Student: Which surface of the target does this nanobody cover?

Tutor: It covers a helix and neighbouring loops on a thiol:disulfide interchange protein-like protein from Afipia. All structures and outcomes here are computed predictions, unconfirmed by experiment.

Student: The target sequence is: MLRLGFARAAVIARGVKIGPISSIEGYGAALRTSSTISRFALVEIGADWCEFCQIITERILPNPEVAELLAQMALIRIDVTSMSESNKKLLTSLAVDGPPTVFVSDTHTGREYPKTRSVGSFDAESLITRLQHFAR

The starting nanobody is: EVQLVESGGGLVQAGGSLRLSCAASGFTVSDYIMYWYRQAPGKEREWVAAIYVLGFTTYADSVKGRFTISRDNSKNTVYLQMNSLKPEDTAVYYCNVDLLEADGSIDEYWGQGTQVTVSS

In silico complex, binder last:
């Protein structure tokens, strides 16, 4: 029962991060792992050389309201710092214009939910508004 | 039909410069991530530079600070400006784009390449 509840939420169900991912195969595995946790995953594409990507990691995702919403979702982190062949194929398969990119994916089908993609800079408030549709 | 045609290669002394061009047809270069690769004799093809849709650029460590990728969207052309050339930059240089097809497959498009030879 206890879903296990709140003690287990304190056991880090919250903010379950999968990654860094750098290949199509790794992304598929991340979706499958995520599907045992939630129907929804926030997918984040970032790179170490991407300045706003640090702001996402250090300020936006840790925002308390964002973190609470993400506790009900998986977080899949894709790292494209290096331009390997596997990253190139992954960027193409997800139609990524560049880091930073975030969107919400269905963990069972791998499909992106409409109107959830952000490319470039955004703030915590816009992310909260977007994610509220996926928290229940 | 997607085509990529590289030009601008040649023989150059170490320390010199060259500018490569990649004229694209069949798609719009500003809609996709565009890549430069190179292949030296006896070596595997290696990534050199990329320009993302939003316009920012990334480079292999071996060329950072010496090479610049750019594009001219009115000419549907991608460039690689190569400065401070070294003999180890000698290679055939290729322009590349990968396109996601309607059936979910990824089609790779490569130009025929342009030879760059850097003499010491």
């Amino acid at each position: 029962m206890l879903r296990l509840g709140f003690a287990r939420a304190a056991v880090i169900a919250r903010g379950v991060k999968i990654g860094p991912i750098s290949s199509i195969e790794g992304y598929g595995a991340a979706l499958r792992t995520s599907s045992t946790i939630s129907r929804f995953a926030l997918v984040e594409i970032g790179a170490d050389w991407c300045e706003f990507c640090q702001i996402i990691t250090e300020r936006i995702l840790p925002n308390p309201e964002v973190a609470e919403l993400l506790a009900q979702m998986a977080l899949i982190r894709i790292d494209v710092t290096s331009m390997s062949e596997s990253n190139k194929k992954l960027l193409t398969s997800l139609a990524v214009d560049g880091p930073p990119t975030v969107f919400v994916s269905d963990t069972h089908t791998g499909r992106e939910y409409p109107k959830t993609r952000s490319v470039g800079s955004f703030d915590a408030e816009s992310l909260i508004t977007r994610l509220q549709h996926f928290a229940r | 039909e997607v085509q990529l045609v590289e030009s601008g290669g040649g023989l150059v002394q170490a320390g010199g410069s060259l500018r490569l061009s990649c004229a694209a047809s069949g798609f719009t270069v500003s809609d996709y991530i565009m890549y430069w690769y190179r292949q030296a004799p006896g070596k595997e093809r290696e990534w050199v530079a990329a320009i993302y849709v939003l316009g920012f650029t990334t480079y292999a460590d071996s060329v950072k600070g010496r090479f610049t990728i750019s594009r001219d969207n009115s000419k549907n052309t991608v460039y690689l400006q190569m400065n401070s050339l070294k003999p180890e930059d000698t290679a055939v240089y290729y322009c590349n784009v990968d396109l996601l097809e309607a059936d979910g497959s990824i089609d790779e498009y490569w130009g025929q390449g342009t030879q760059v030879t850097v003499s010491s």

Numbering each chain sequentially, what touches what?

Tutor: The binder's CDR2 meets target loop residues W49, D97, G98, P99 and V119. In CDR1, I33 rests on target L91, and Y35 on target M83 and K88. CDR3 follows the target helix at K88, K89, T92 and S93, with framework Y37 and W47 contributing nearby.

Student: With that as the reference, what do Y52F, D98L and L100K do?

Tutor: Predicted affinity rises, and this candidate becomes the reference. Lacking the hydroxyl, F52 keeps target W49, G98 and P99 and adds M83, L91 and D97. In CDR3, L98 trades salt bridges to target K88 and K89 for packing against both, while K100 hydrogen-bonds to the target's S93 backbone. Broader nonpolar contact may help, but no edit is isolated.

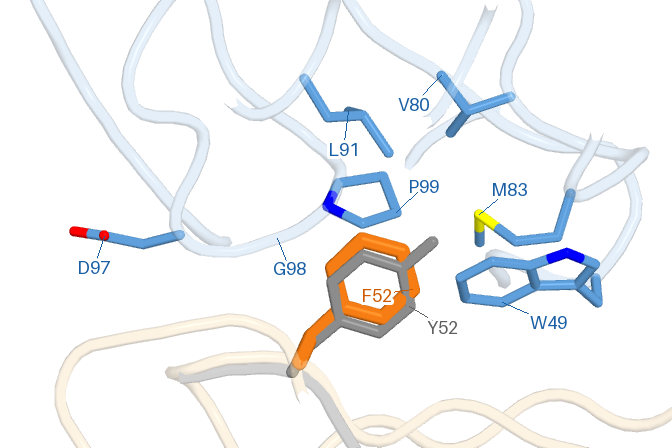
Y52F near target W49, M83 and L91, with the old side chain gray, the new one orange and target residues blue. The close-ups each come from a single predicted structure, whose polar contacts are dashed; some don't hold up in repeat predictions, and the text doesn't count them.

Student: What about I33V?

Tutor: It ranks worse. Valine, one carbon shorter, loses target L91 and only grazes V96, probably leaving a gap.

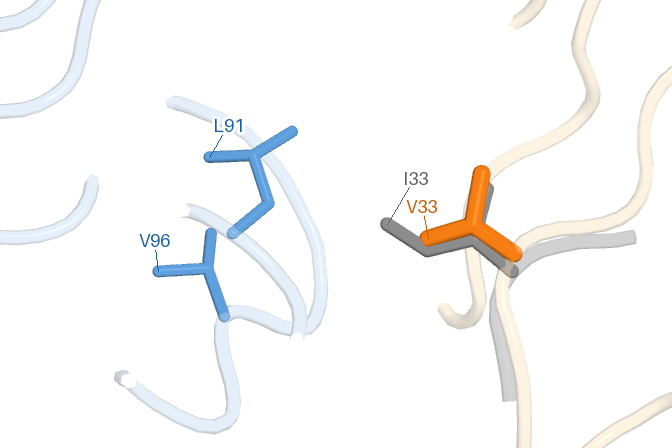
I33V beside target L91 and V96.

Student: And Y35R?

Tutor: Predicted affinity falls sharply, and no reliable binding arrangement emerges. The tyrosine lies against target M83 and K88, so arginine may bring unwelcome positive charge beside that lysine.

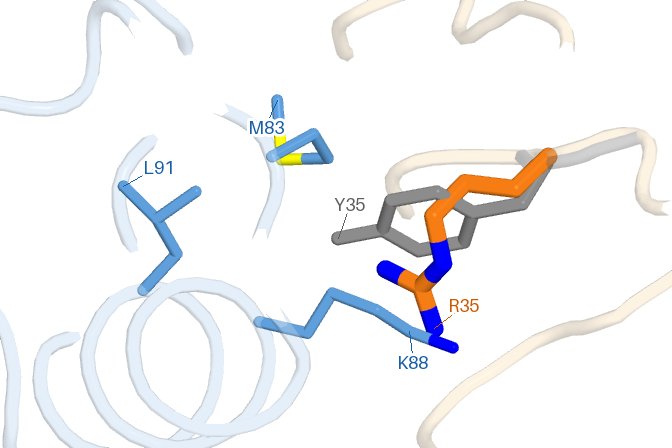
Y35R overlaid on the reference pose, with target M83, K88 and L91.

Student: How does L54M in CDR2 fare?

Tutor: It is predicted to bind better and is carried forward. Methionine keeps the backbone hydrogen bond to target D97 and the contacts with D97 and V119, and adds G98. Its flexible, unbranched chain may follow this loop more closely.

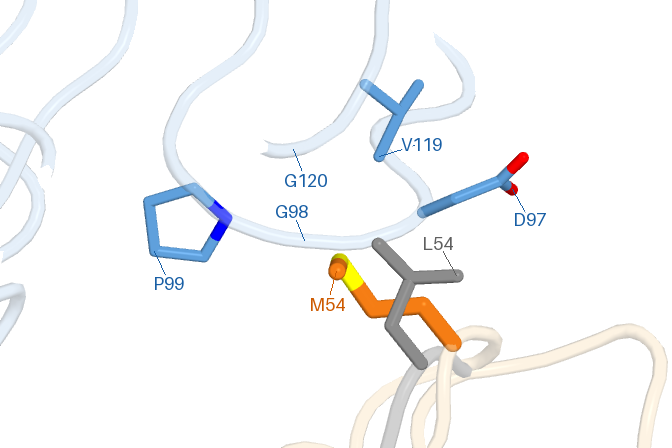
L54M beside target D97, G98 and V119.

Student: What happens with Y32N, L98Y and K100L?

Tutor: This candidate ranks far worse. Binder position 32 has no consistent contact either way, and Y98 touches the same helix residues as leucine. L100 loses the hydrogen bond to target S93, and binder Y37 loses its bond to target E85. Those losses or tyrosine's bulk could be responsible.

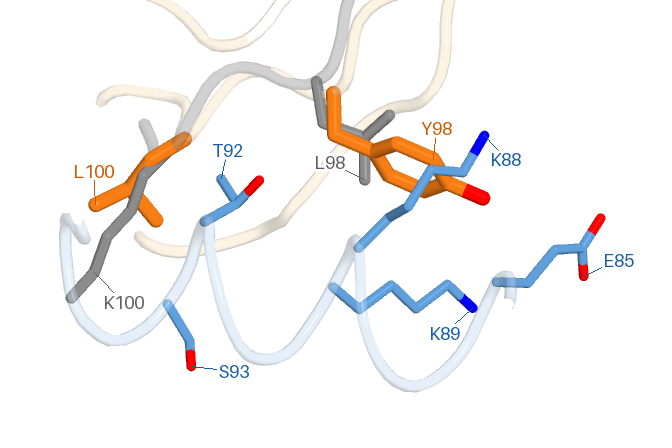
L98Y and K100L along target K88, K89, T92 and S93.

Student: And I33L?

Tutor: It is expected to reduce affinity. Leucine still touches target L91, and binder Y35 gains target M83, so the contacts do not explain the drop.

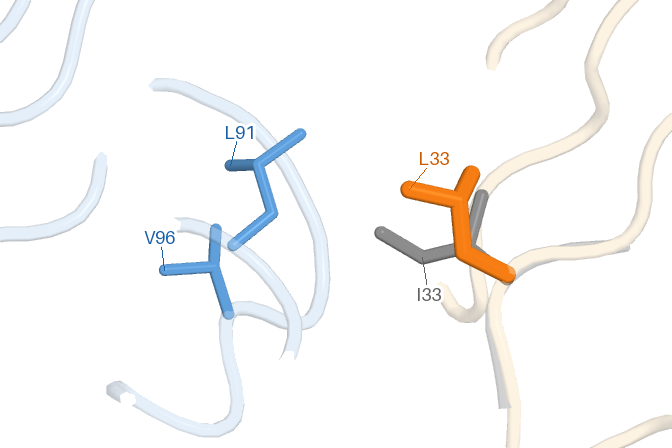
I33L beside target L91 and V96.

Student: What about T58N in CDR2 with I106V in CDR3?

Tutor: The pair is predicted to bind much worse. N58 still meets target W49, but the shorter V106 loses target K89, and binder F52 loses target L91. Thinner packing along the helix is a plausible cause.

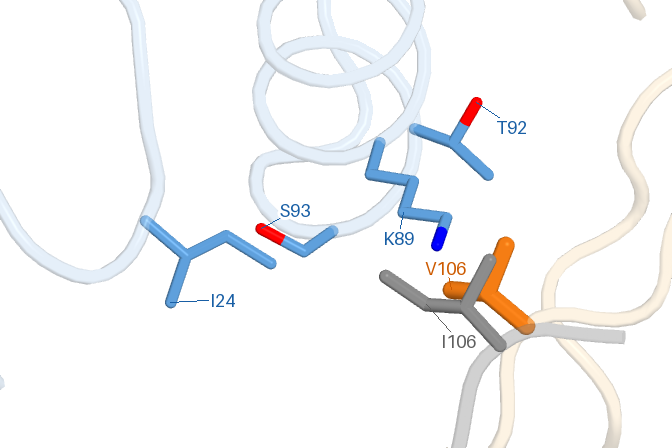
I106V near target K89, T92 and S93.

Student: How do F52L and F56H do?

Tutor: Predicted affinity falls steeply. H56 rests more fully on target W49, but L52 keeps only G98 from the broad target patch under the ring. Binder M54 also loses its hold on target D97, suggesting that CDR2 sits less snugly.

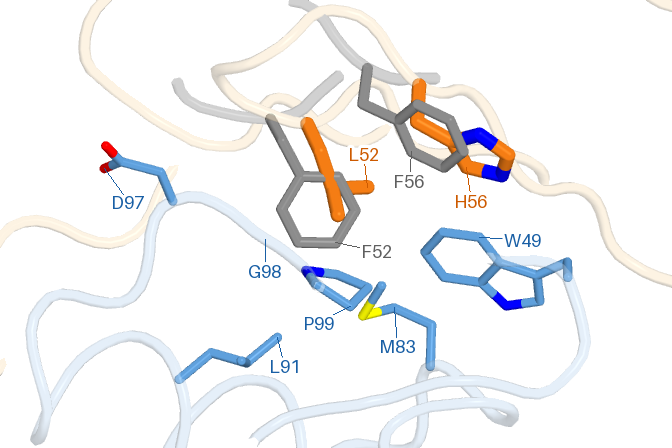
F52L and F56H near target W49, D97, G98 and P99.

Student: Suppose the edits are M54L and L98D?

Tutor: Restoring these starting residues ranks far worse. L54 keeps only target V119. D98 forms a salt bridge to target K88 but gives up leucine's packing, while binder E108 switches its bridge to target K89. The helix seems to favor a nonpolar partner here, perhaps because lysines have long hydrocarbon stems.

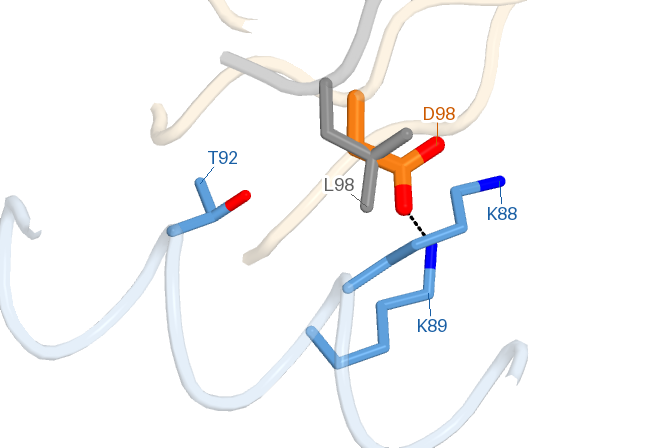
L98D beside target K88, K89 and T92.

Student: What of M54H, L98N and E108S?

Tutor: They are expected to reduce affinity greatly, and the binder cannot be placed with confidence. Two packing residues turn polar and the acid that pairs with target K88 disappears, any of which might matter.

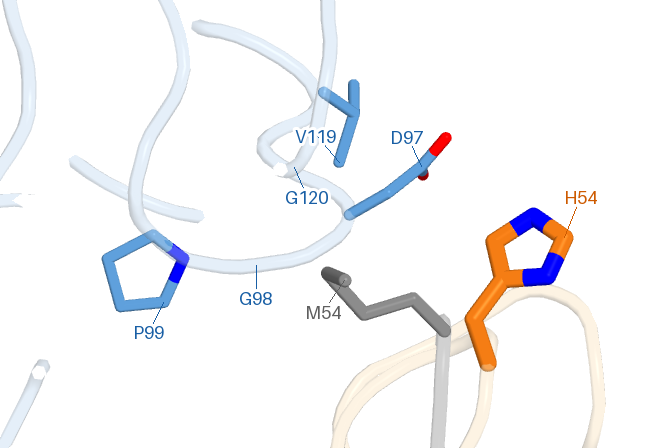
M54H overlaid on the reference pose, with target D97, G98 and V119.

Student: And I33W with T58V?

Tutor: That ranks far worse, with no dependable pose to inspect. Tryptophan may be too large for isoleucine's place against target L91, though losing threonine's hydroxyl near target W49 could contribute.

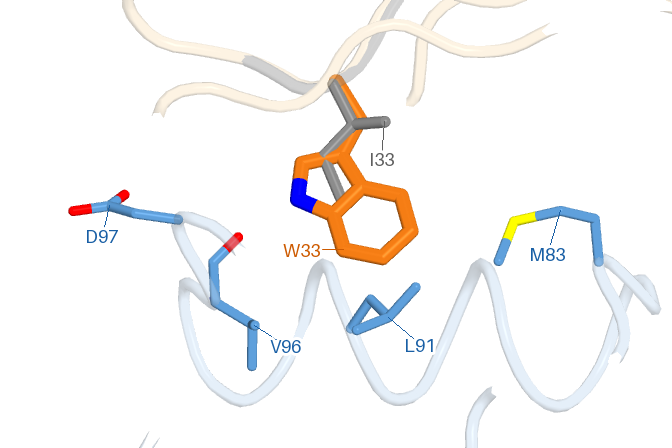
I33W overlaid on the reference pose, with target M83, L91 and V96.

Student: What do V53T and T58G do in CDR2?

Tutor: Predicted affinity rises, making this the new reference. T53 hydrogen-bonds to target D97, replacing valine's packing and backbone-to-backbone bond. G58 hardly reaches target W49, which binder W47 now contacts, and binder Y37 exchanges its bond to target E85 for one to the M83 backbone. A hydroxyl may suit the aspartate and glycine may make room, but their effects are not separated.

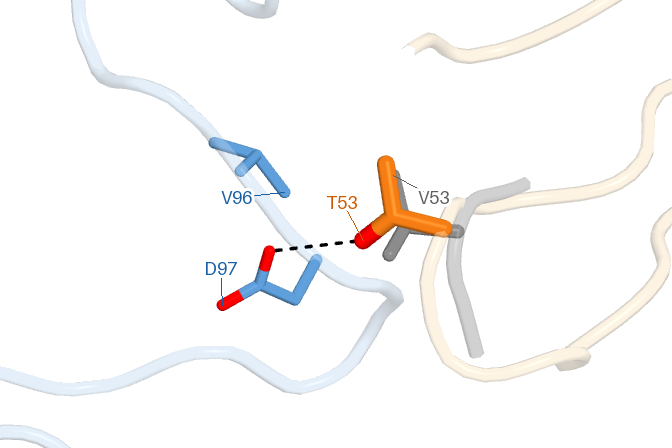
V53T beside target V96 and D97.

Student: How about L98V and E108D?

Tutor: This candidate is predicted to bind worse. Like glutamate, D108 pairs with target K88 while sitting near the negatively charged E85. V98 loses target K89 and binder F52 loses target L91, so reduced packing may be the cost.

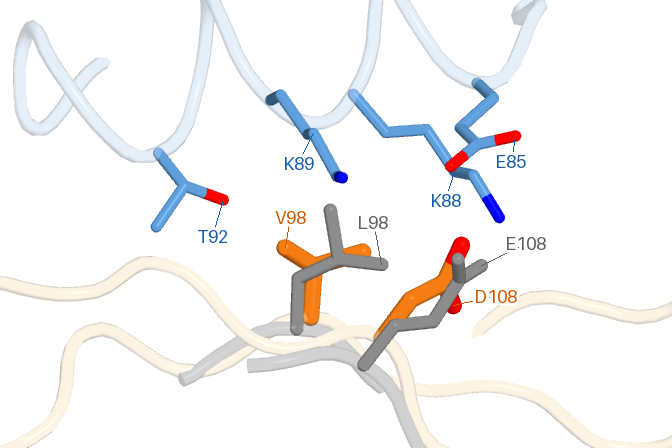
L98V and E108D near target E85, K88, K89 and T92.

Student: And I33L, Y35K and F52M together?

Tutor: They rank far worse and yield no trustworthy complex. Two rings that touch target M83 are gone, and lysine, like the earlier arginine, may be repelled by target K88.

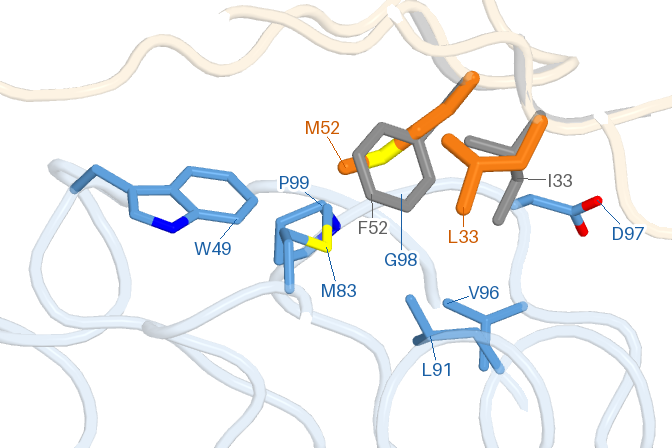
F52M and I33L overlaid on the reference pose, with target W49, M83 and L91.

Student: What about I33N, F52Y and T53I?

Tutor: Predicted affinity falls a long way. N33 hydrogen-bonds to the target's V96 backbone, and I53 meets target D97 as valine does in the starting design. Neither N33 nor Y52 touches target L91, which suggests that polar groups suit this nonpolar spot poorly.

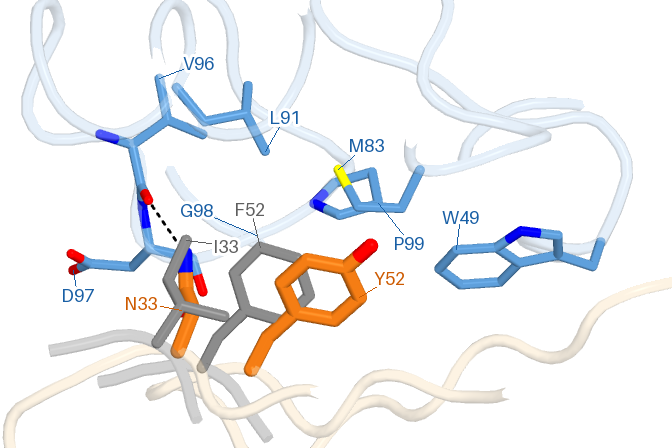
F52Y and I33N near target M83, L91, V96 and D97.

Student: What does F52L do alone?

Tutor: It is predicted to bind far worse. Leucine keeps target D97 and G98 but loses W49, M83, L91 and P99, and binder I33 also slips off L91. Being nonpolar is apparently insufficient without the ring's breadth.

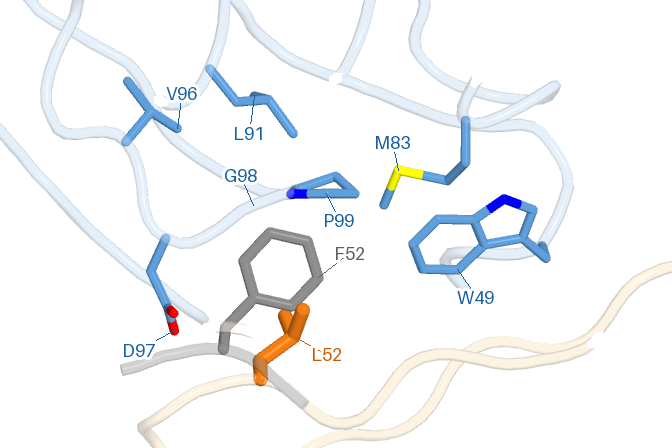
F52L among target W49, M83, L91, D97, G98 and P99.

Student: And Y35F with L98I?

Tutor: The pair ranks much worse. F35 still touches target M83 and K88, while I98 loses target K89. Branching nearer the backbone may limit its reach, as with valine, but the missing tyrosine hydroxyl could also matter.

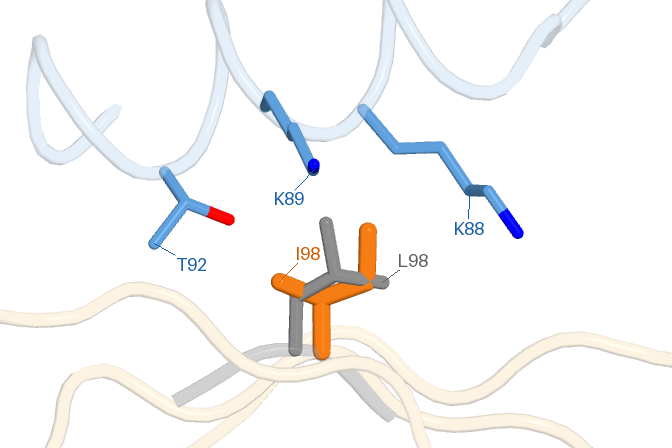
L98I beside target K88, K89 and T92.

Student: Which candidate ranks best overall?

Tutor: The one carrying Y52F, V53T, L54M, T58G, D98L and L100K. It is predicted to bind far better than the start, with a confidently modelled interface.

Its sequence is: EVQLVESGGGLVQAGGSLRLSCAASGFTVSDYIMYWYRQAPGKEREWVAAIFTMGFTGYADSVKGRFTISRDNSKNTVYLQMNSLKPEDTAVYYCNVLLKEADGSIDEYWGQGTQVTVSS

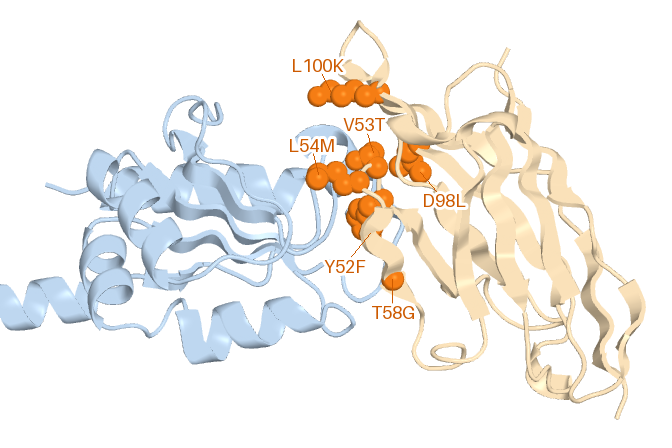
The whole final complex, with the target pale blue, the binder pale orange and side chains that differ from the start as orange spheres.

Student: So what does this target want from a binder?

Tutor: The predictions favor close nonpolar packing edged by hydrogen bonds. Single edits give the clearest support: phenylalanine at binder position 52 to span target W49, M83, L91 and the D97 to P99 loop, isoleucine at 33 against target L91, flexible methionine at 54 by target D97 and V119, and tyrosine over arginine at 35.

Combined edits suggest leucine at binder position 98 and isoleucine at 106 along the helix, threonine at 53 and lysine at 100 for hydrogen bonds, and glycine at 58. Binder Y37, N96 and E108 supply polar partners for target K88, though none is tested alone.

The predictions disfavor losing the ring at binder position 52, resizing or reshaping 33, and placing positive charge at 35. Less certainly, they also disfavor polar, aromatic or beta-branched side chains at 98.